Substitutions in a minibinder against a Bacteroidota HPt domain-containing protein

The target was an HPt domain-containing protein from Bacteroidota, with the sequence: MEYTIFKPEYLLSISGGDREIMAEIAGIFGNQVPEFLTGMKNLLKEEKYPELGLLAHKAKGSVTVLGMDETAKMLKEFELLAKGGEQKERYEGFIAVFEADSARVMEEVNDYLGKNI

The starting minibinder was: SPEEREWDREREARIVRRELARLLLRYYRLLDRLSKFVEESGGEEELIEIYEEFSDAFEELIEEVRNDGSDEELMEIVEEAIEEMEREIREFRR

Predicted complex (target, then binder):
Amino acid sequence: MEYTIFKPEYLLSISGGDREIMAEIAGIFGNQVPEFLTGMKNLLKEEKYPELGLLAHKAKGSVTVLGMDETAKMLKEFELLAKGGEQKERYEGFIAVFEADSARVMEEVNDYLGKNI
Amino acid sequence: SPEEREWDREREARIVRRELARLLLRYYRLLDRLSKFVEESGGEEELIEIYEEFSDAFEELIEEVRNDGSDEELMEIVEEAIEEMEREIREFRR
């Protein structure tokens, strides 16, 4: 499987190559994703833009462990716009990109762990 | 023998790297916990600032690990950050 979002070298570096540690990190991220998505959708619906920006900041920190560099750049932009209440018409799009990237990266990580460990 | 000394150095390096990995995992778990406390607090400003500071530092640490930073120096940094985070979490739960 070709990895388009996941960068295994990040997970390898953080884990020291330990398979159990890699699986634990991936598991934590996998549990965070539905909480992030539900939270983002709810905060957008409630028009709580500073809180939405904070949640984007949290998601940015979490995607780093998997080397999701382009997703992190997108989340940084989302965070700054939401904290300023600017360009609100774009917020649904940012959330949709995060949802798609998260679903894809979990497929890639699971493939990596099933093949290489 | 030179070969035995080289094996000992390699083994010690792997031990240190594994310990750094355990500390980084603990840091990541603590960030997850702290993030949930921010949510439970209803977004308390001081807790948000603490979370953002530690989250940003974690991103920098990951890059330093990838860029051949000193494992021993990084372990000290991570250990101190973990202790501070644990203290903050304890004080919040008080």

All structures and changes in binding described here came from computation, and none was measured.

The first mutant changed Tyr28 to Phe in the binder's first helix, and predicted binding was stronger than for the starting design. The tyrosine had rested against target Ile25, Ile28 and Val65 and hydrogen-bonded to Gln32. Phenylalanine gave up that bond and sat against target Ile28, Ser62 and Val65. In such a greasy patch, burying a hydroxyl probably cost more than its hydrogen bond repaid. This mutant became the reference, the best design so far, on which new substitutions were made and judged.

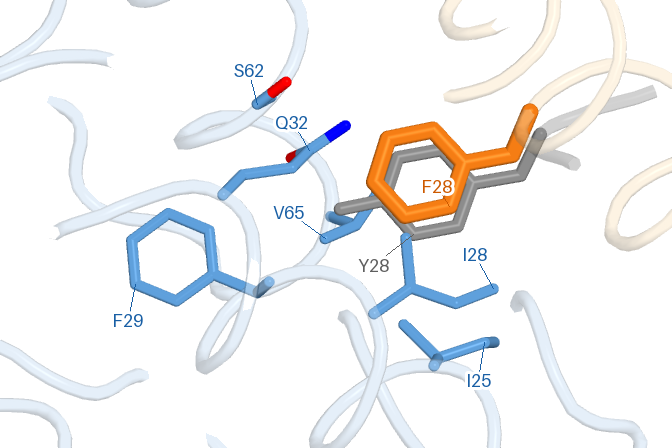
Binder Tyr28 to Phe, with the old side chain gray, the new one orange, and target residues including Ile25, Ile28, Gln32 and Val65 blue. The close-ups each come from a single predicted structure, whose polar contacts are dashed; the text counts only contacts that most of the models share.

Arg18 to Leu in the first helix and Tyr51 to Phe in the second were together predicted to strengthen binding. Arg18 had only grazed target Asp18 and Ile21, whereas leucine settled against Asp18. Phe51 kept the tyrosine's contacts with target Leu54 and Lys58, suggesting that the ring sufficed there. Binder Asp56 also gained a salt bridge to target Lys60. Neither substitution could be credited alone, and both entered the reference.

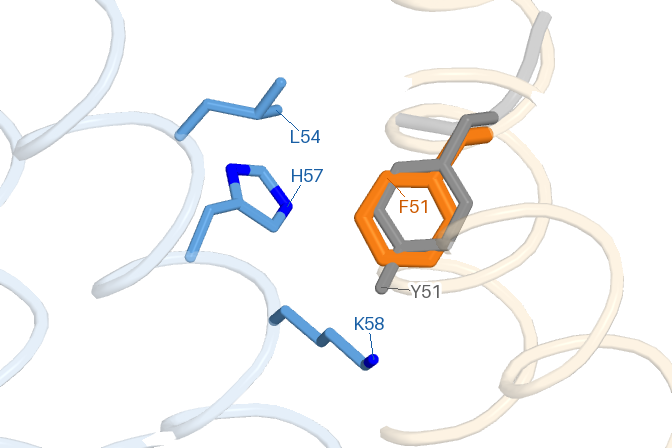
Binder Tyr51 to Phe beside target Leu54, His57 and Lys58.

With Ala21 to Trp and Val65 to Tyr in the binder, predicted binding was far weaker. The original residues had fitted against target Ser15 and Ser13, respectively. The mutant could not be placed reliably on the target, so its contacts were unknown. One or both aromatic side chains may have been too large for this close approach between the chains. The pair was discarded.

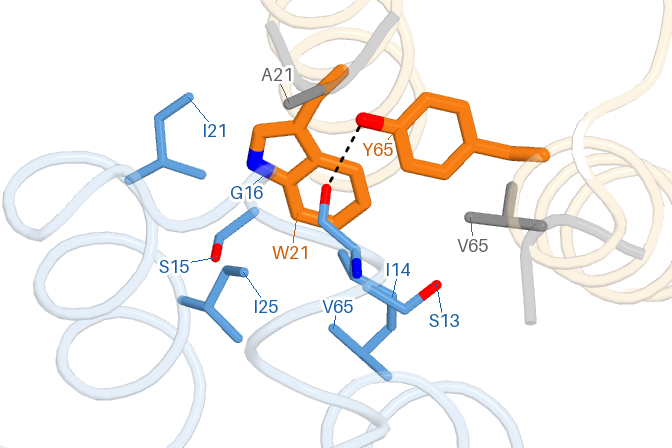
Binder Ala21 to Trp and Val65 to Tyr near target Ser13, Ile14, Ser15 and Ile21.

Ala21 to Gly was predicted to be tolerated, without a gain. Removing the methyl group replaced the packing on target Ser15 with glancing contacts to Ile14, Ser15, Gly16 and Ile21. That methyl apparently contributed little, and the reference kept its alanine.

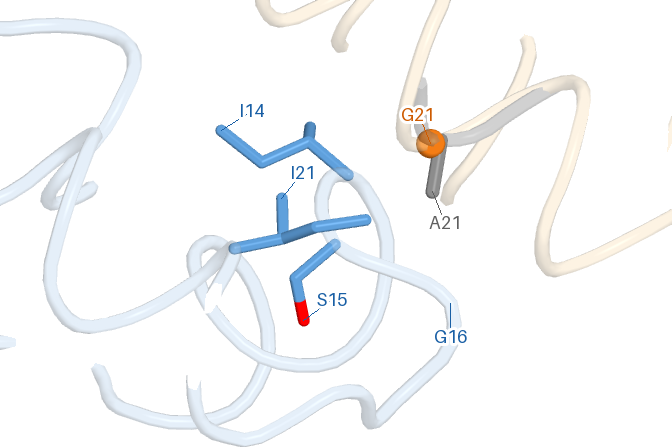
Binder Ala21 to Gly opposite target Ile14, Ser15, Gly16 and Ile21.

Predicted affinity was lower after Ile62 to Tyr in the second helix. Isoleucine had nestled among target Tyr10, Ile14 and Thr64. Tyrosine kept these neighbours, reached target Val65, and hydrogen-bonded to the target backbone at Tyr10, Thr64 and Val65. However, binder Glu63 lost its hydrogen bond and packing with target Tyr10, along with its proximity to Asp69. The larger, more polar ring may have disturbed a site better suited to a compact hydrophobic group, despite the added bonds. Ile62 stayed.

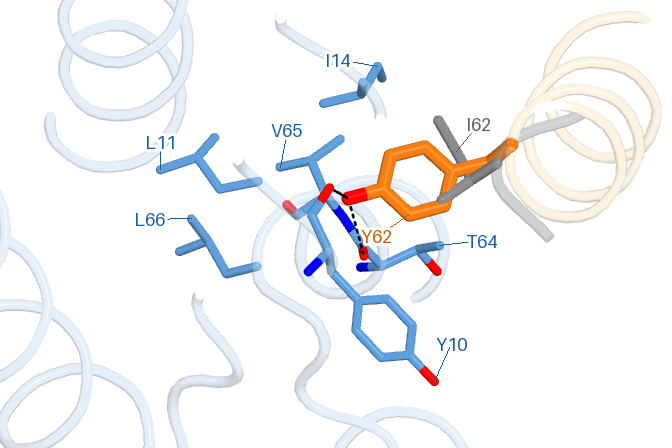
Binder Ile62 to Tyr among target Tyr10, Ile14, Thr64 and Val65.

Arg17 to Ser combined with Glu63 to Met left predicted binding about the same. Serine scarcely reached target Gly16, where the arginine had rested. Methionine made no lasting contact, giving up the glutamate's hydrogen bond to target Tyr10 but also removing a negative charge near target Asp69. Elsewhere, binder Arg14 gained a backbone hydrogen bond to target Ser13, binder Ile15 met target Leu12 and Gly16, and binder Val65 left Ser13. These gains and losses may have cancelled, and neither substitution was kept.

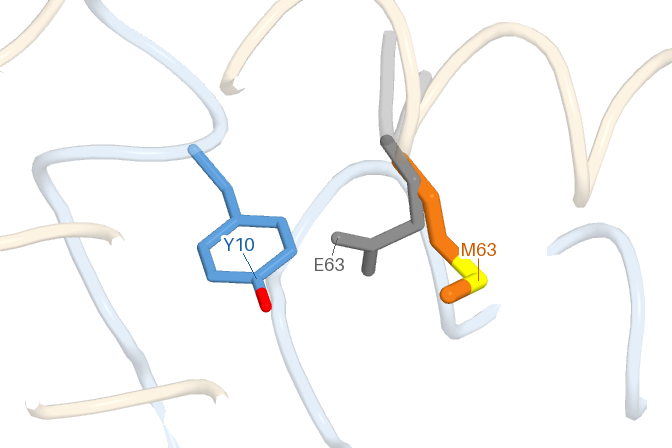
Binder Glu63 to Met next to target Tyr10.

Phe28 to Leu with Arg66 to Met also made little difference to predicted affinity. Phenylalanine had touched target Ile25, Ile28, Ser62 and Val65, but the smaller leucine held only Ile28. Methionine kept the arginine's contact with target Tyr10 and extended to Glu9 and Ser13. Binder Leu25 and Glu63 lost their packing on target Ile21 and Tyr10, respectively. Broader contact at position 66 might have offset the losses, or neither change mattered much. The reference stood.

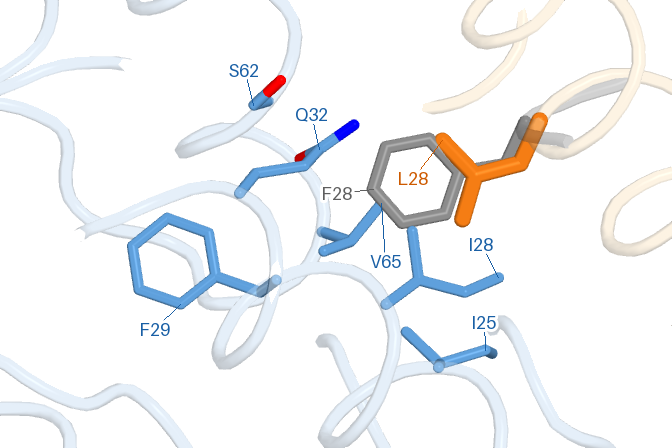
Binder Phe28 to Leu facing target Ile25, Ile28, Ser62 and Val65.

A mutant carrying Asp32 to Ala, Glu52 to Arg, Phe58 to Leu and Arg66 to Lys was predicted to be severely damaging and was dropped. No dependable bound arrangement emerged, leaving only the old contacts as clues. Asp32 had formed a hydrogen bond to target Gln32 and a salt bridge to Lys58, although it lay near the like-charged Glu35. Glu52 had paired with target Lys83, Phe58 had covered target Val65, and Arg66 had leaned on target Tyr10. Removing the polar links of Asp32 or putting a positive charge near target Lys83 could have hurt, but no single cause was isolated.

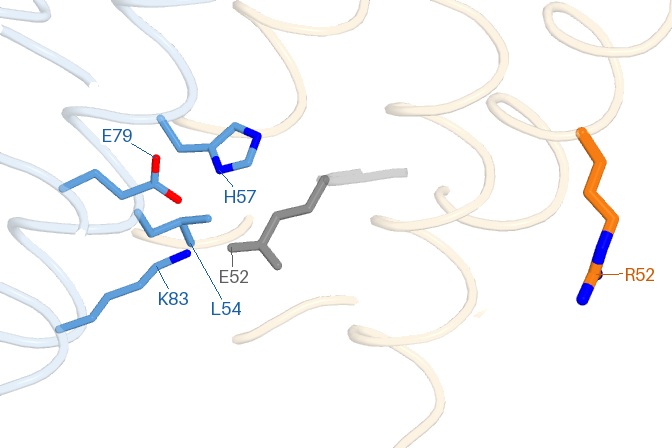
Binder Glu52 to Arg, laid onto the earlier design's pose, with target Leu54, His57, Glu79 and Lys83.

Ala21 to Gly together with Glu59 to Ile was predicted to be neutral. Glycine again only brushed the region around target Ser15. Glu59 had made a salt bridge to target Lys60 and touched Gly61, while isoleucine lay across Lys60, Gly61 and Thr64. Binder Asp56 lost its own bridge to target Lys60, and at target Tyr10, binder Arg66 gained a hydrogen bond as Glu63 lost packing. Nonpolar contact seemed able to stand in for charge pairing, but the mutant was not adopted.

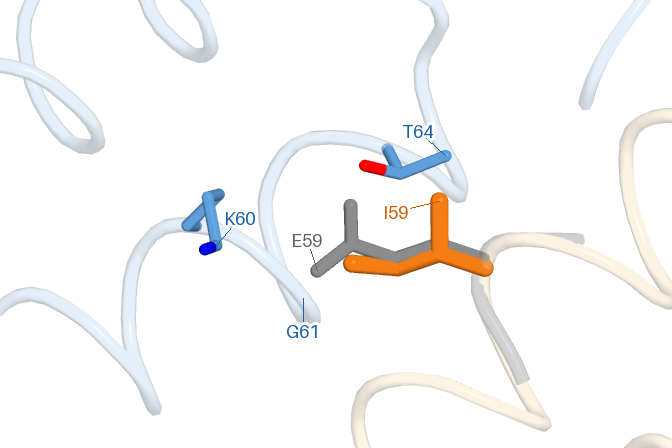
Binder Glu59 to Ile alongside target Lys60, Gly61 and Thr64.

A mutant carrying Glu6 to Pro, Gly43 to Tyr, Glu52 to Ile and Arg66 to Val had higher predicted affinity. Position 6 made no steady target contact before or after. In the binder's loop, Tyr43 reached target Glu51 and Leu54, which glycine had not engaged. Ile52 kept the glutamate's packing on target Leu54 and His57, shedding both the salt bridge to Lys83 and a likely repulsion from Glu79. Val66 touched target Tyr10 as arginine had.

Nearby, binder Phe28, Glu59 and Val65 gained packing on target Gln32, Lys60 and Ile14, respectively, while binder Leu25 left target Ile21. Better hydrophobic cover around target Leu54 was a plausible explanation, though the substitutions were not tested separately. All four passed into the reference.

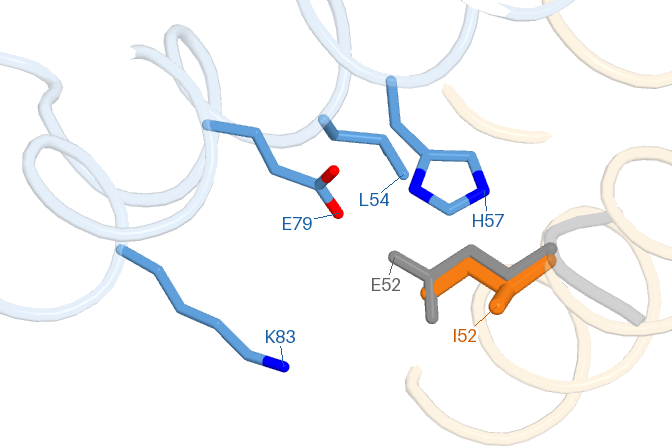
Binder Glu52 to Ile with target Leu54, His57, Glu79 and Lys83.

Changing binder Val65 to Thr gave predicted binding similar to that of the new reference. Valine had touched target Ser13 and Ile14, and threonine kept only Ile14, while binder Ile52 slipped off target His57. Threonine shares valine's branched shape, which probably preserved enough of the fit. Valine was retained.

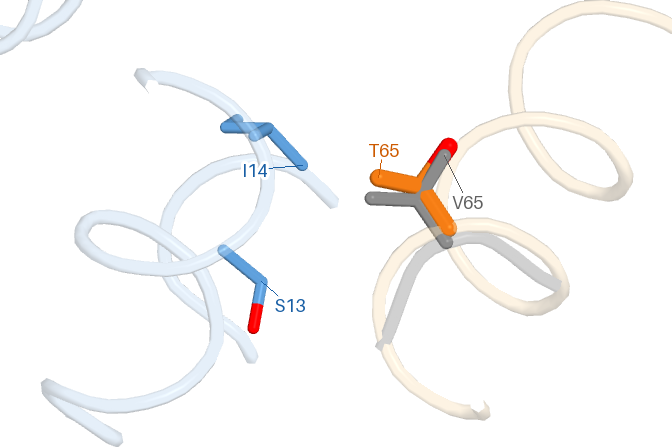
Binder Val65 to Thr beside target Ser13 and Ile14.

Leu18 to Asn, Asp56 to Thr, Glu59 to Asp and Val66 to Trp were jointly predicted to weaken binding. Asn18 exchanged packing on target Asp18 for a hydrogen bond. Thr56 hardly reached target His57, losing the aspartate's hydrogen bond to it and the salt bridge to Lys60. The shorter Asp59 still paired with target Lys60 but no longer packed against it or Gly61, and Trp66 spread from target Tyr10 onto Glu9 and Ser13.

Among other shifts, binder Arg22 gained a salt bridge to target Asp18, but binder Phe28 lost target Ile25 and Gln32, and binder Ile52 lost target His57. A looser fit around target His57 and Lys60 may have outweighed the gains, although no one substitution could be blamed. None was carried forward.

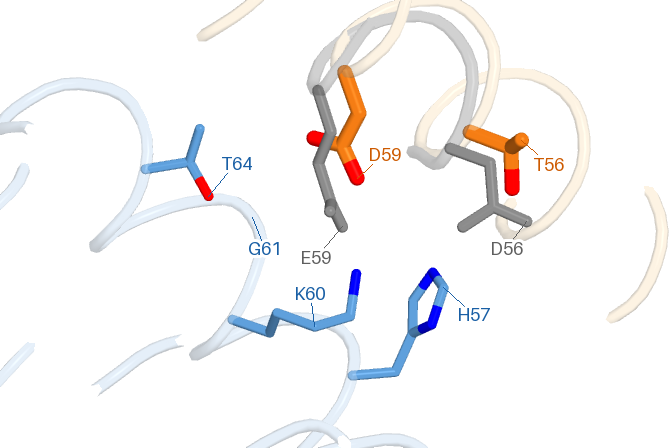
Binder Glu59 to Asp and Asp56 to Thr near target His57, Lys60, Gly61 and Thr64.

For binder Ser55 to Thr plus Val65 to Thr, predicted affinity was essentially unchanged. Serine had only skimmed target His57 and Gly61, whereas threonine, with its extra methyl, packed against His57. Thr65 again held target Ile14 without Ser13, and binder Glu59 gained a hydrogen bond to the backbone of target Gly61. Since Thr65 alone had been neutral, Thr55 appeared to add little. The pair was set aside.

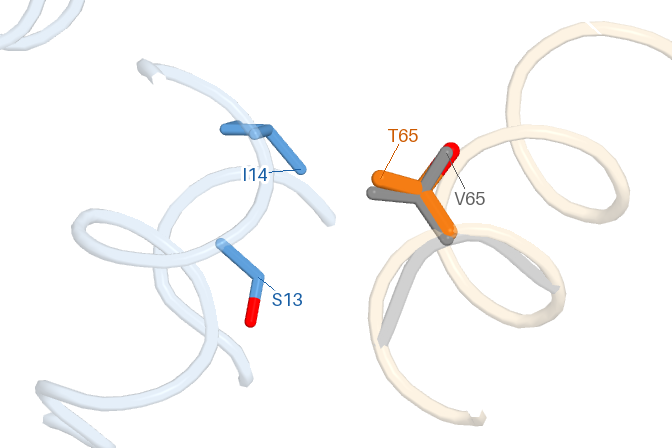
Binder Val65 to Thr with target Ser13 and Ile14.

Leu24 to Ile in the first helix was predicted to be tolerated but brought no advantage. Both isomers rested on target Ile14, suggesting that this hydrophobic contact was insensitive to where the side chain branched. Leucine remained in the reference.

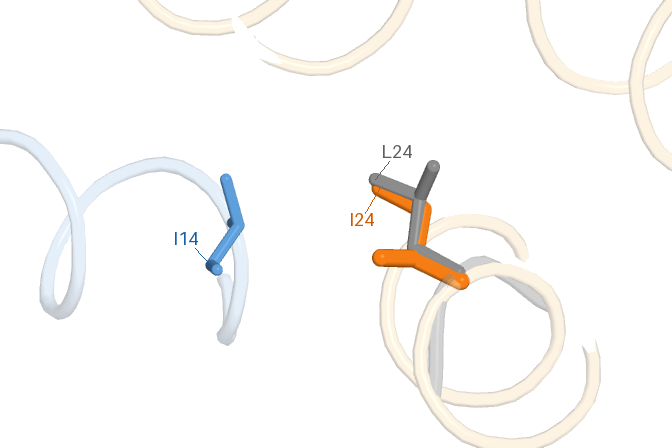
Binder Leu24 to Ile next to target Ile14.

On its own, Glu59 to Ile left predicted binding level with the reference and was not kept. The salt bridge to target Lys60 disappeared, while packing on Lys60 and Gly61 persisted and extended to Thr64. Lysine has a long nonpolar stem beneath its charge, which may explain why either kind of partner served.

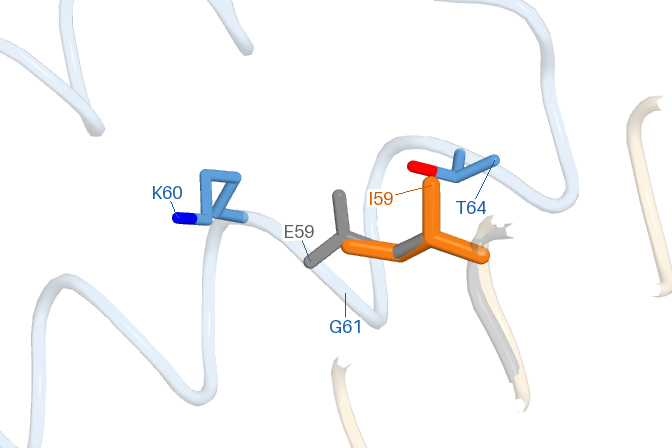
Binder Glu59 to Ile facing target Lys60, Gly61 and Thr64.

Ala21 to Gly, repeated on the current reference, again had no clear effect on predicted affinity. Packing on target Ser15 gave way to faint contacts there and nearby, and binder Leu25 regained target Ile21. The methyl seemed dispensable in this background too, but with nothing gained, alanine stayed.

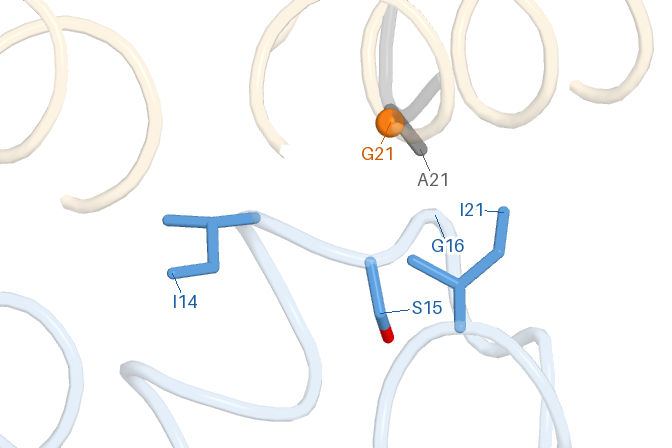
Binder Ala21 to Gly near target Ile14, Ser15, Gly16 and Ile21.

Pairing Ala21 to Gly with Glu63 to His was predicted neither to strengthen nor to weaken binding. The contacts around glycine shifted as before. Histidine preserved the glutamate's hydrogen bond and packing with target Tyr10, added Thr64, and removed the negative charge near Asp69. The contacts did not explain why these apparent improvements brought no benefit. The reference was unchanged.

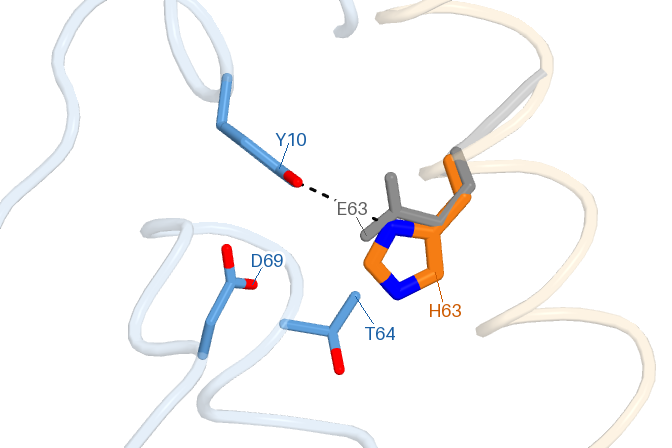
Binder Glu63 to His among target Tyr10, Thr64 and Asp69.

Glu44 to Asp in the binder's loop was predicted to be neutral. Neither residue made lasting contact with the target, and the charge was conserved, so the interface presumably had little to respond to. Glutamate was retained.

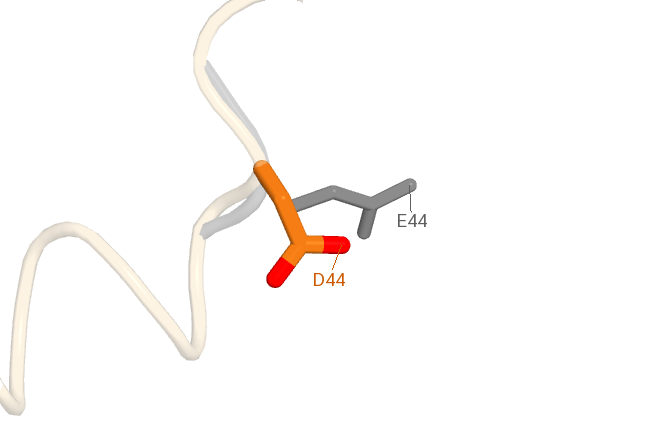
Binder Glu44 to Asp, with no target residue close enough to be drawn.

After Arg22 to Lys and Arg29 to Lys in the first helix, predicted binding was much the same. Either residue at position 22 only grazed target Ile21. Lys29 kept the arginine's salt bridge to target Glu24 and its contact with Ile28, and also packed against Glu24, while binder Leu25 lost target Ile25. Either positive side chain seemed adequate, and the arginines stayed.

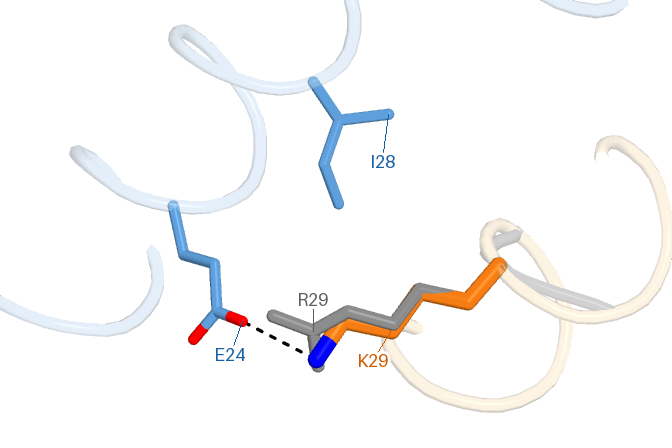
Binder Arg29 to Lys beside target Glu24 and Ile28.

The best design overall combined Glu6 to Pro, Arg18 to Leu, Tyr28 to Phe, Gly43 to Tyr, Tyr51 to Phe, Glu52 to Ile and Arg66 to Val. Its predicted binding was far stronger than at the start, and its interface was modelled with confidence. Its sequence was: SPEERPWDREREARIVRLELARLLLRYFRLLDRLSKFVEESGYEEELIEIFIEFSDAFEELIEEVVNDGSDEELMEIVEEAIEEMEREIREFRR

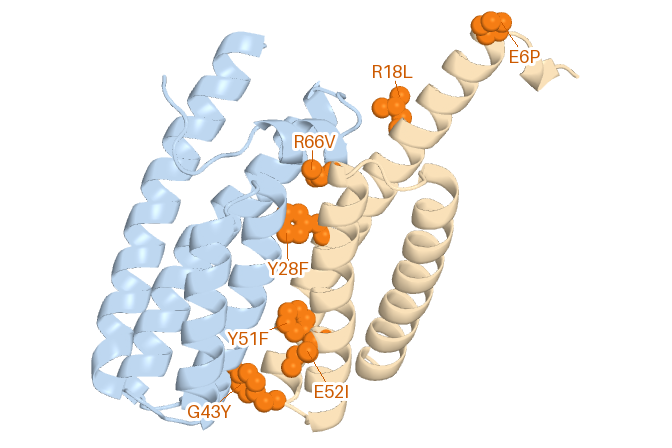
The whole final complex, with the target pale blue, the binder pale orange, and side chains that differ from the start as orange spheres.

Overall, the predictions favored hydrophobic cover of three target patches. Against target Ile25, Ile28 and Val65, binder position 28 did better with Phe than Tyr, the only gain traced to a single substitution, with binder Leu25 and Phe58 alongside. Around target Leu54, the favored set was binder Tyr43, Ile48, Phe51 and Ile52. At target Tyr10 and Ile14, it was aliphatic residues at binder positions 24, 62, 65 and 66. Polar links bordered these patches: a positive residue at binder position 29 met target Glu24, binder Asp32 met target Gln32 and Lys58, and binder Asp56 met target His57 and Lys60.

The predictions allowed Ala or Gly at binder position 21, Val or Thr at 65, Glu or Ile at 59, and varied residues at 63. They argued against tyrosine at 62. On the less direct evidence of combined substitutions, they also disfavored bulky aromatics at 21 and 65, removal of the aspartates at 32 and 56, and a positive charge at 52.